# Mutating a nanobody against very short patch repair endonuclease

The starting design is a nanobody that lies across a helix of very short patch repair endonuclease, with its CDR3 loop reaching a neighbouring strand. All structures and outcomes here are predictions, and experiments might show something different.

Target sequence: MADVHTPEQRSFNMSRVKSKDTKPELMVRKFLHAHGFRYKLHDNTLPGKPDIVLPKYKTVIFVHGCFYHGHEGCRYFVVPKTRTEWWLNKINGNRLRDAANNARISEANWRIVTVFECELKPKSRQLTLQNLLGLLKPIST

Starting nanobody: QVQLVESGGGLVQAGGSLRLSCAASGFTLSSYDTYWYRQAPGKEREWVAAIVGGYDLGEYADSVKGRFTISRDNAKNTVYLQMNSLKPEDTAVYYCYVHRLRQYWGQGTQVTVSA

Computed backbone of the complex, before any changes:
Amino acid sequence: MADVHTPEQRSFNMSRVKSKDTKPELMVRKFLHAHGFRYKLHDNTLPGKPDIVLPKYKTVIFVHGCFYHGHEGCRYFVVPKTRTEWWLNKINGNRLRDAANNARISEANWRIVTVFECELKPKSRQLTLQNLLGLLKPIST
Amino acid sequence: QVQLVESGGGLVQAGGSLRLSCAASGFTLSSYDTYWYRQAPGKEREWVAAIVGGYDLGEYADSVKGRFTISRDNAKNTVYLQMNSLKPEDTAVYYCYVHRLRQYWGQGTQVTVSA
Repeated sequence: MADVHTPEQRSFNMSRVKSKDTKPELMVRKFLHAHGFRYKLHDNTLPGKPDIVLPKYKTVIFVHGCFYHGHEGCRYFVVPKTRTEWWLNKINGNRLRDAANNARISEANWRIVTVFECELKPKSRQLTLQNLLGLLKPIST
Repeated sequence: QVQLVESGGGLVQAGGSLRLSCAASGFTLSSYDTYWYRQAPGKEREWVAAIVGGYDLGEYADSVKGRFTISRDNAKNTVYLQMNSLKPEDTAVYYCYVHRLRQYWGQGTQVTVSA
């Protein structure tokens, strides 16, 4: 039993998360904080306003919802059957914007990490967060 | 394991064409956005083009718009960069790139455009 909160308690906890601080994003931030990483939130000086910025590691982290960012091949990305063309145009616009922002961030020599919400579901969460930790911790020196 | 391999580079005269390939193994390219970058000696790495995963949606740097076309063949798990009307300033090592948790770069392929 990984989650001891009732539905109401879980809802209450989520109500404290601002619109830009999604549940998956908060999970990544808490993990980073627990491991002693210092980070900035939503740095306006970088393209795409990355969800998490780690200047010491020259790394940005995007935490993407699978639906709005069109996570292709993901069971949590299902295009709505109503207004399908409208939704596809909206999602593809997001994809193009994401790609352009990533290109400019990488051009500025920032490392980009993208985490989709499905990768933070209970089954995958620990592996995803441990892989993130491995990317950030220095191996030598 | 996960690998990106570029090919198709070479020497070509100005005004000529080349098609670069980026073949992926260990993952499915159509699930990721794929990027082309280039780096000339003594210069910063420069973005060239990107293709959105799962769709034929491409974006281009201003310096190559109208001359370069990015595409993907899902059956071959390969992304292509068709480069037309090449100029000497296009001379560089070209790299393909994807990212998620890890960043994957190919080894690069040299493109040399002679005047």

Numbering runs sequentially along each chain, not by an antibody scheme. The binder's CDR2 covers target N92, R95 and L96, its Y35 rests further along that helix, and its framework residues Y37, R45 and W47 hold the stretch from target A103 to N109. Each variant is made from the baseline, the best design so far, and compared with it.

## H99→T and L101→G

Binder H99 hydrogen-bonds to target N102 and rests on I112, while binder L101 grazes target V113 to V115, N131 and L135. What do threonine and glycine do here?

The variant ranks far lower. It has no reliable pose, and neither mutation can be blamed alone.

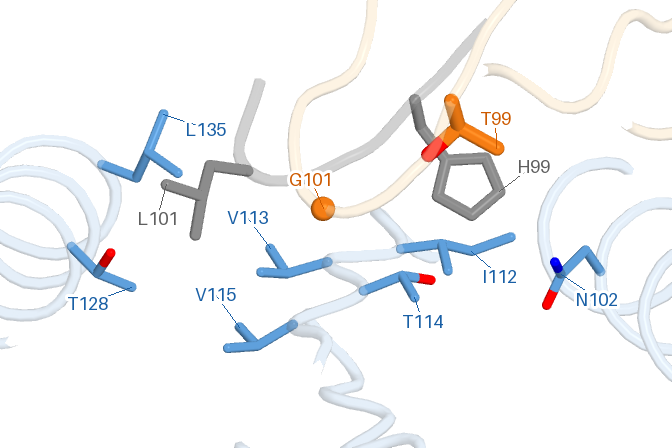
H99→T and L101→G overlaid on the baseline pose near target N102, I112 and L135, with old side chains gray, new ones orange and target residues blue. Throughout, dashed lines are the polar contacts of just the one model drawn; the discussion ignores those that don't recur across predictions.

## S31→W and H99→T

Binder S31 has no steady target contact. What if tryptophan goes there while threonine replaces H99, beside target N102 and I112?

Again the design ranks far lower, with no dependable pose. The shared H99→T is a suspect, but it has not been isolated.

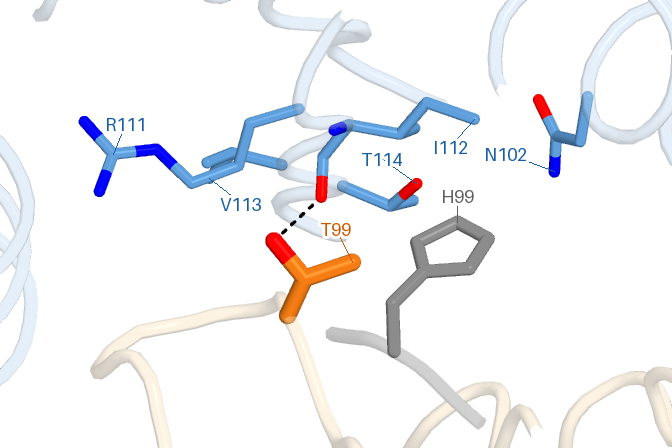
H99→T near target N102 and I112.

## G54→A and L101→H

Binder G54 brushes target E72, and binder L101 skims the target around V113 and L135. How do alanine and histidine fare?

Together they rank lower. The placement is too uncertain for contacts to explain why.

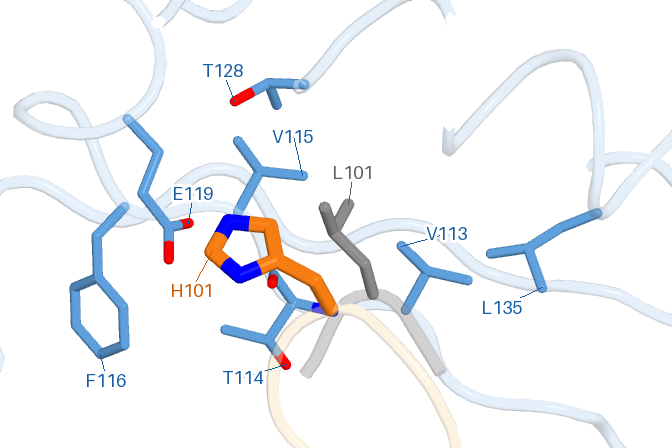
L101→H overlaid on the baseline pose near target V113, V115 and L135.

## Y35→F and R102→I

Binder Y35 lies on target A99, N102 and A103, hydrogen-bonding to N102, and binder R102 leans on target L135. What follows from phenylalanine and isoleucine?

This pair ranks far lower and yields no trustworthy pose. Losing the hydroxyl, the long charged side chain or both could be responsible.

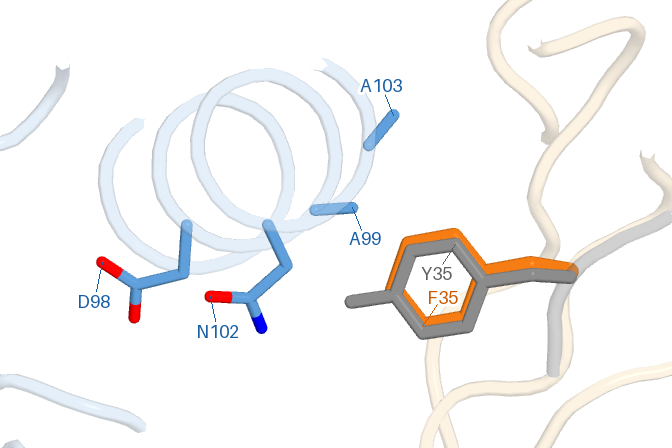
Y35→F near target A99, N102 and A103.

## L101→G

Binder L101 only grazes target V113 to V115, N131 and L135. What happens with glycine here as the sole mutation?

The result ranks far lower, without a reliable pose. Such light contacts hardly explain this; perhaps glycine loosens this version of CDR3.

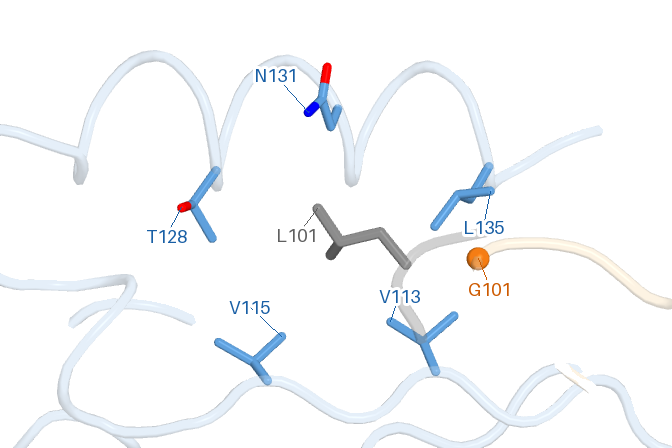
L101→G near target V113, N131 and L135.

## Y35→R

The ring of binder Y35 covers target A99, N102 and A103. How does arginine compare?

It ranks far lower, and no convincing pose emerges. A flexible, charged side chain probably suits this alanine-rich patch poorly.

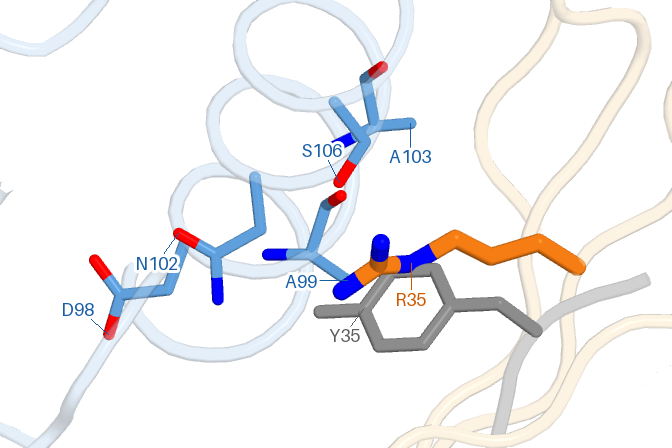
Y35→R near target A99, N102 and A103.

## R100→V

Binder R100 forms a backbone hydrogen bond with target T114, rests on F116 and makes a salt bridge with E119. What does valine change?

The variant ranks far lower, with its placement unresolved. Valine cannot form the salt bridge, and its branched shape may also alter the loop.

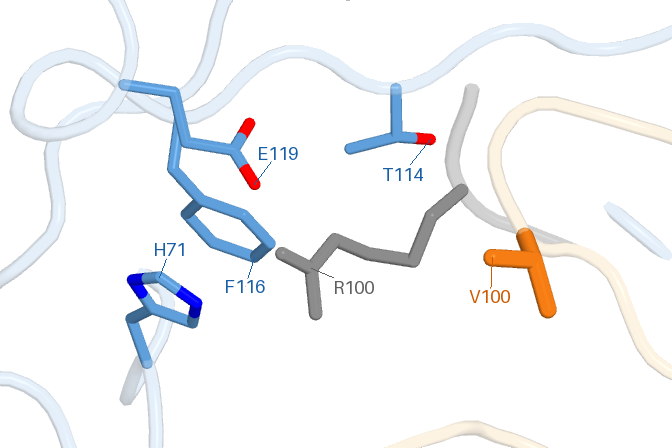
R100→V near target T114, F116 and E119.

## S30→D and G54→A

Binder S30 has no steady partner, and G54 brushes target E72. Where do aspartate and alanine leave the design?

It ranks lower. The backbone of binder A54 hydrogen-bonds to target E72, but binder Y55 loses its hold on target R95. That loss may contribute, as may repulsion where binder D30 grazes target E72.

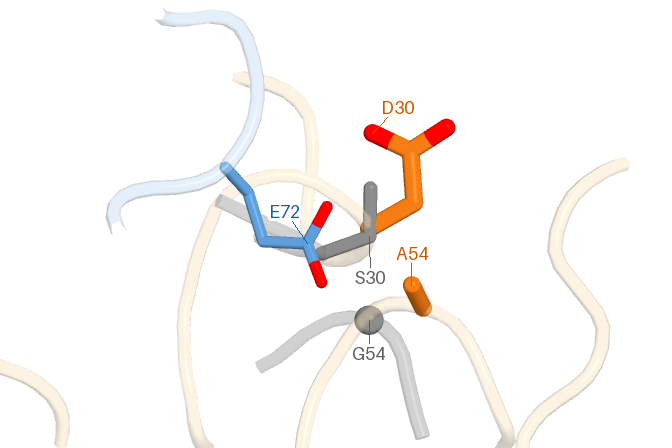
S30→D and G54→A near target E72.

## R100→K and L101→S

Binder R100 engages target T114, F116 and E119, while L101 makes glancing contacts nearby. What comes of lysine and serine?

The combination ranks lower. Binder K100 finds no steady contact, and S101 just reaches target L135. Target R95 trades its hydrogen bond with binder Y55 for one with the G53 backbone. Keeping a positive charge seems insufficient, though serine may share the blame.

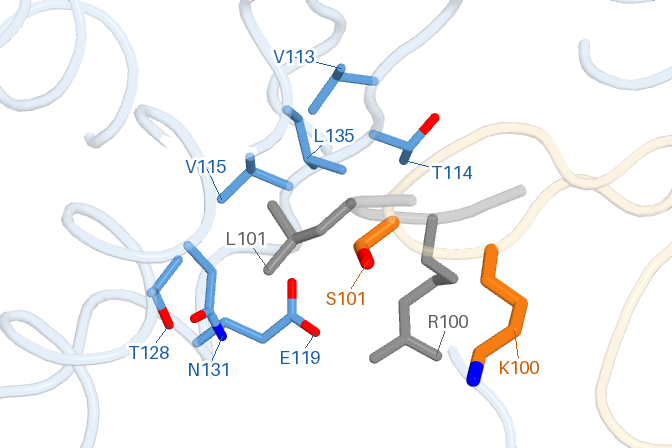
R100→K and L101→S near target T114, E119 and L135.

## Y55→L and E59→V

Binder Y55 lies against target R95 and hydrogen-bonds to it, while binder E59 skims target L96. How do leucine and valine perform?

They rank higher, and both enter the baseline. Binder L55 nestles against target N92 and R95, binder V59 grazes target L96 and A100, and the binder's G53 backbone hydrogen-bonds to target R95. Nonpolar side chains plausibly suit this helix face, though their contributions cannot be separated.

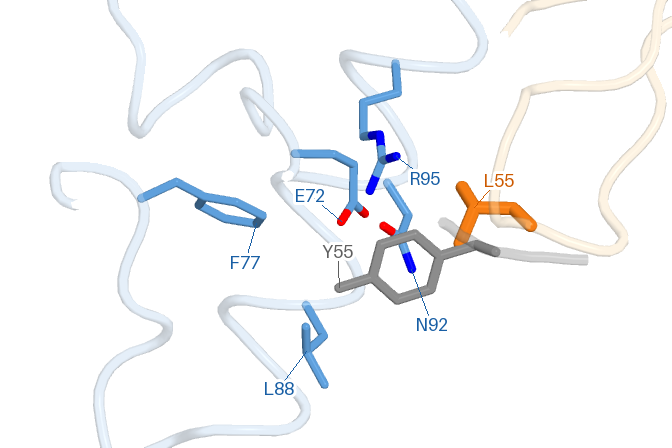
Y55→L near target N92 and R95.

## H99→V

In this baseline, binder H99 rests only on target I112. What does valine do?

The rank is about the same, so histidine stays. V99 has no steady contact, suggesting that histidine's packing contributes little here.

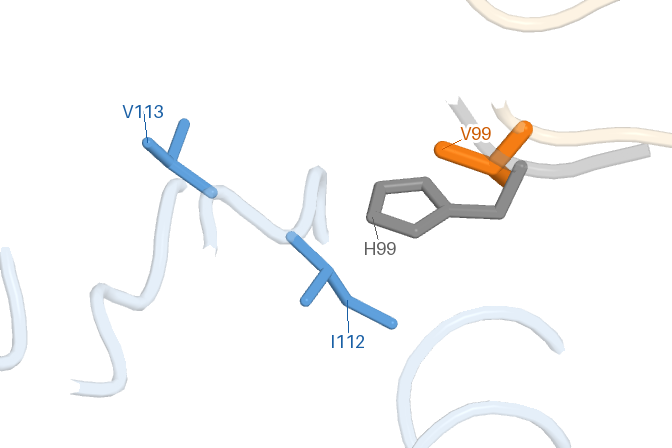
H99→V near target I112 and V113.

## Y35→R with L55 and V59 present

Binder Y35 still covers target A99, N102 and A103, now without its hydrogen bond. How does arginine fare in this setting?

Once more it ranks far lower and lacks a reliable pose. Ring packing, more than the hydrogen bond, is probably what is missed.

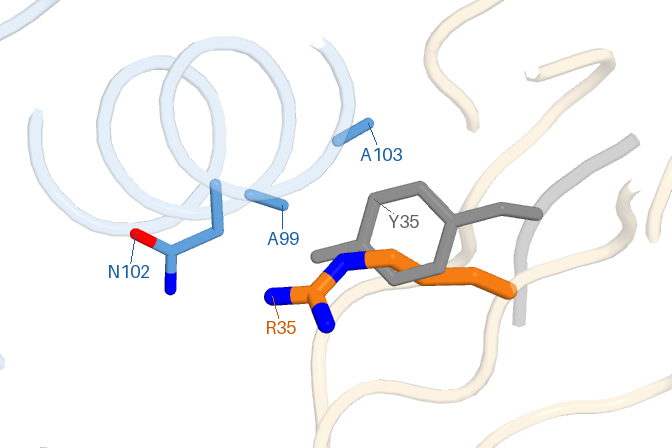
Y35→R beside target A99, N102 and A103.

## Y35→K

What if lysine replaces binder Y35 over target A99, N102 and A103?

This too ranks far lower, leaving the pose uncertain. Like arginine, lysine would likely bury a charge on a largely nonpolar surface.

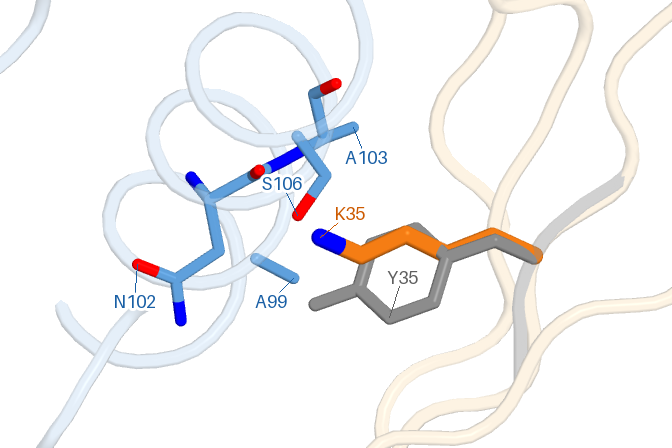
Y35→K overlaid on the baseline pose near target A99, N102 and A103.

## Y35→Q and G58→F

Binder Y35 occupies that same patch, and G58 lightly touches target L96. What is the effect of glutamine and phenylalanine?

The design ranks far lower, with no dependable placement. The missing ring at 35, crowding at 58 or both may be the cause.

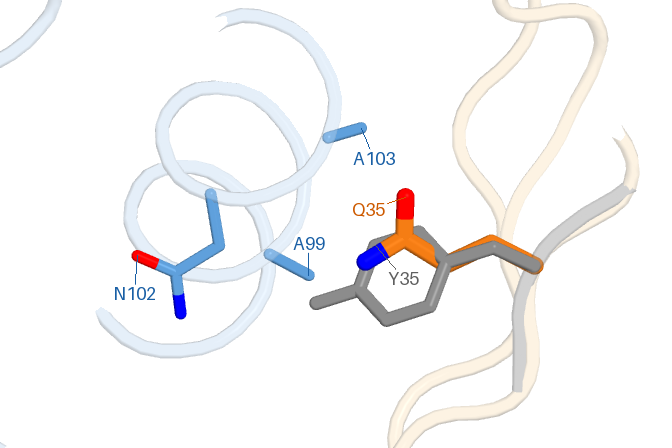
Y35→Q overlaid on the baseline pose near target A99, N102 and A103.

## Y35→F and H99→N

Binder Y35 sits on target A99, N102 and A103, and binder H99 on target I112. How do phenylalanine and asparagine compare?

The variant ranks higher and becomes the baseline. F35 keeps the ring's contacts, while N99 hydrogen-bonds to the backbone of target I112. The hydroxyl appears dispensable here, and the new bond may anchor CDR3, but neither mutation is tested alone.

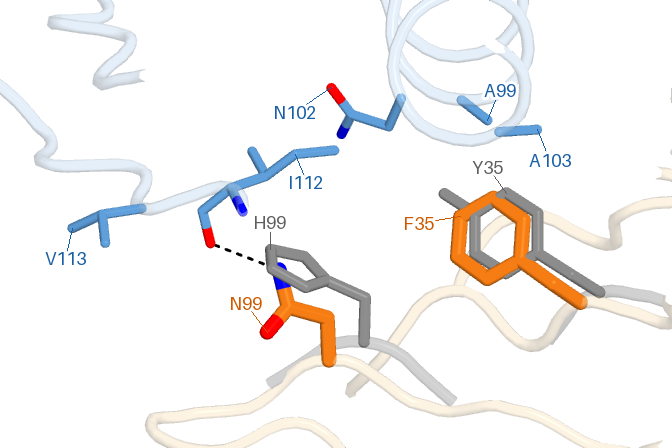
Y35→F and H99→N near target A99, N102, A103 and I112.

## L101→G with F35 and N99 present

Binder L101 now brushes only target L135. What does glycine do in this background?

It ranks higher and is carried forward. G101 also just brushes target L135, so contacts do not explain the reversal. With N99 holding the strand, extra backbone freedom may help the loop settle.

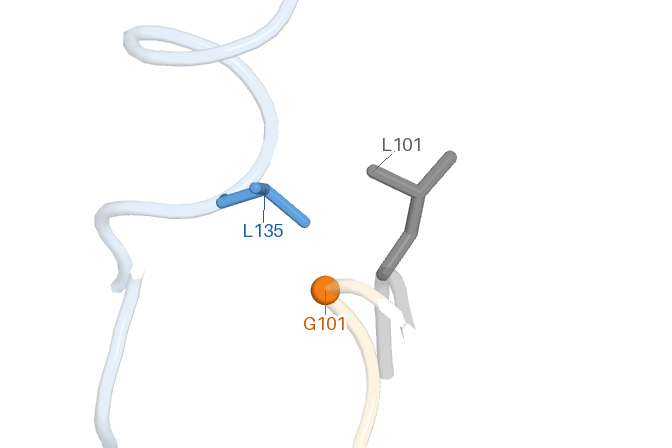
L101→G near target L135.

## N99→S

Binder N99 hydrogen-bonds to the backbone of target I112. What happens with serine?

The design ranks far lower. S99 scarcely reaches target I112, and binder R45 loses its hydrogen bond to the target's S106 backbone. Serine is probably too short to replace asparagine's link.

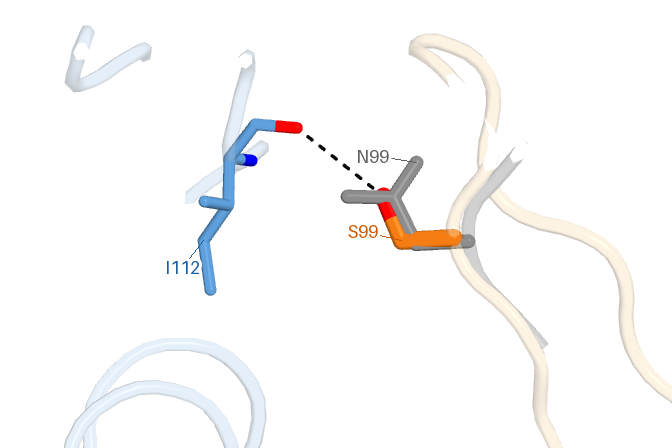
N99→S near target I112.

## G53→Y

The backbone of binder G53 hydrogen-bonds to target R95. What does a tyrosine side chain change?

The rank is essentially level, and glycine stays. Y53 keeps the bond and leans on target E72, while binder F35 loses contact with target A99. These changes may offset each other.

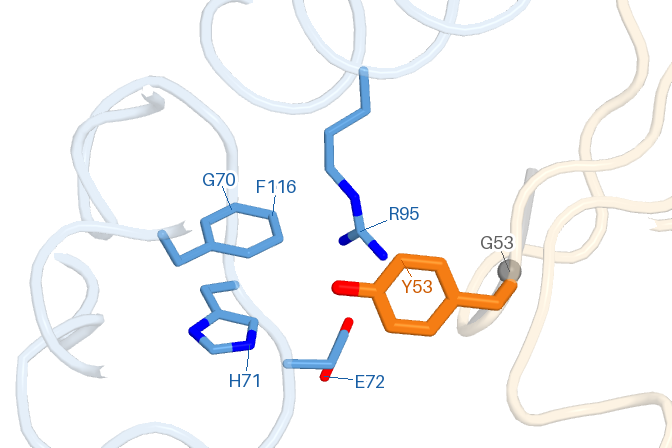
G53→Y near target E72 and R95.

## Y35→F, Y55→L, E59→V, H99→N and L101→G together

The best design carries these five mutations. It ranks far higher than the start, and its interface is predicted with confidence.

Final nanobody: QVQLVESGGGLVQAGGSLRLSCAASGFTLSSYDTFWYRQAPGKEREWVAAIVGGLDLGVYADSVKGRFTISRDNAKNTVYLQMNSLKPEDTAVYYCYVNRGRQYWGQGTQVTVSA

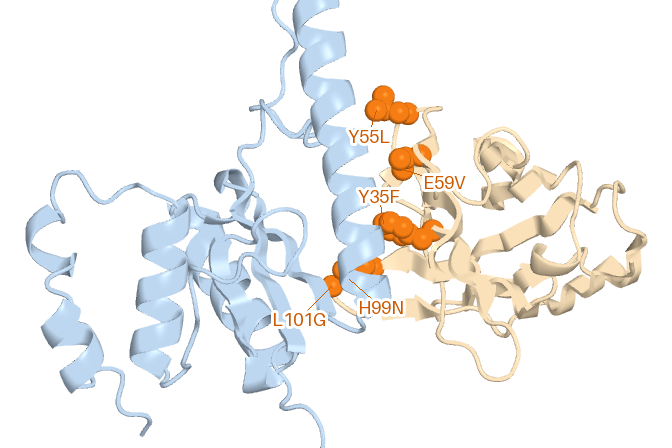
The final complex, with the target pale blue, the binder pale orange and the mutated side chains as orange spheres.

## What this target wants from a binder

The predictions favor an aromatic ring at binder position 35, over target A99, N102 and A103. They also favor aliphatic side chains at binder 52, 55, 57 and 59 along target N92, R95, L96 and A100, with the backbone of binder 53 bonded to target R95. Framework Y37, R45 and W47 supply hydrogen bonds around the helix's end, though no mutation tests them.

In CDR3, the favored arrangement has asparagine at 99 reaching the target's I112 backbone, with binder R102 on target L135 and binder Q103 on target R111. Glycine at 101 helps alongside the other retained mutations but is costly in the starting design.

The predictions argue against arginine or lysine at binder 35 and against shortening N99 to serine. They also support keeping binder R100: both variants that replace it rank below the start, although it is not among the final design's main contacts.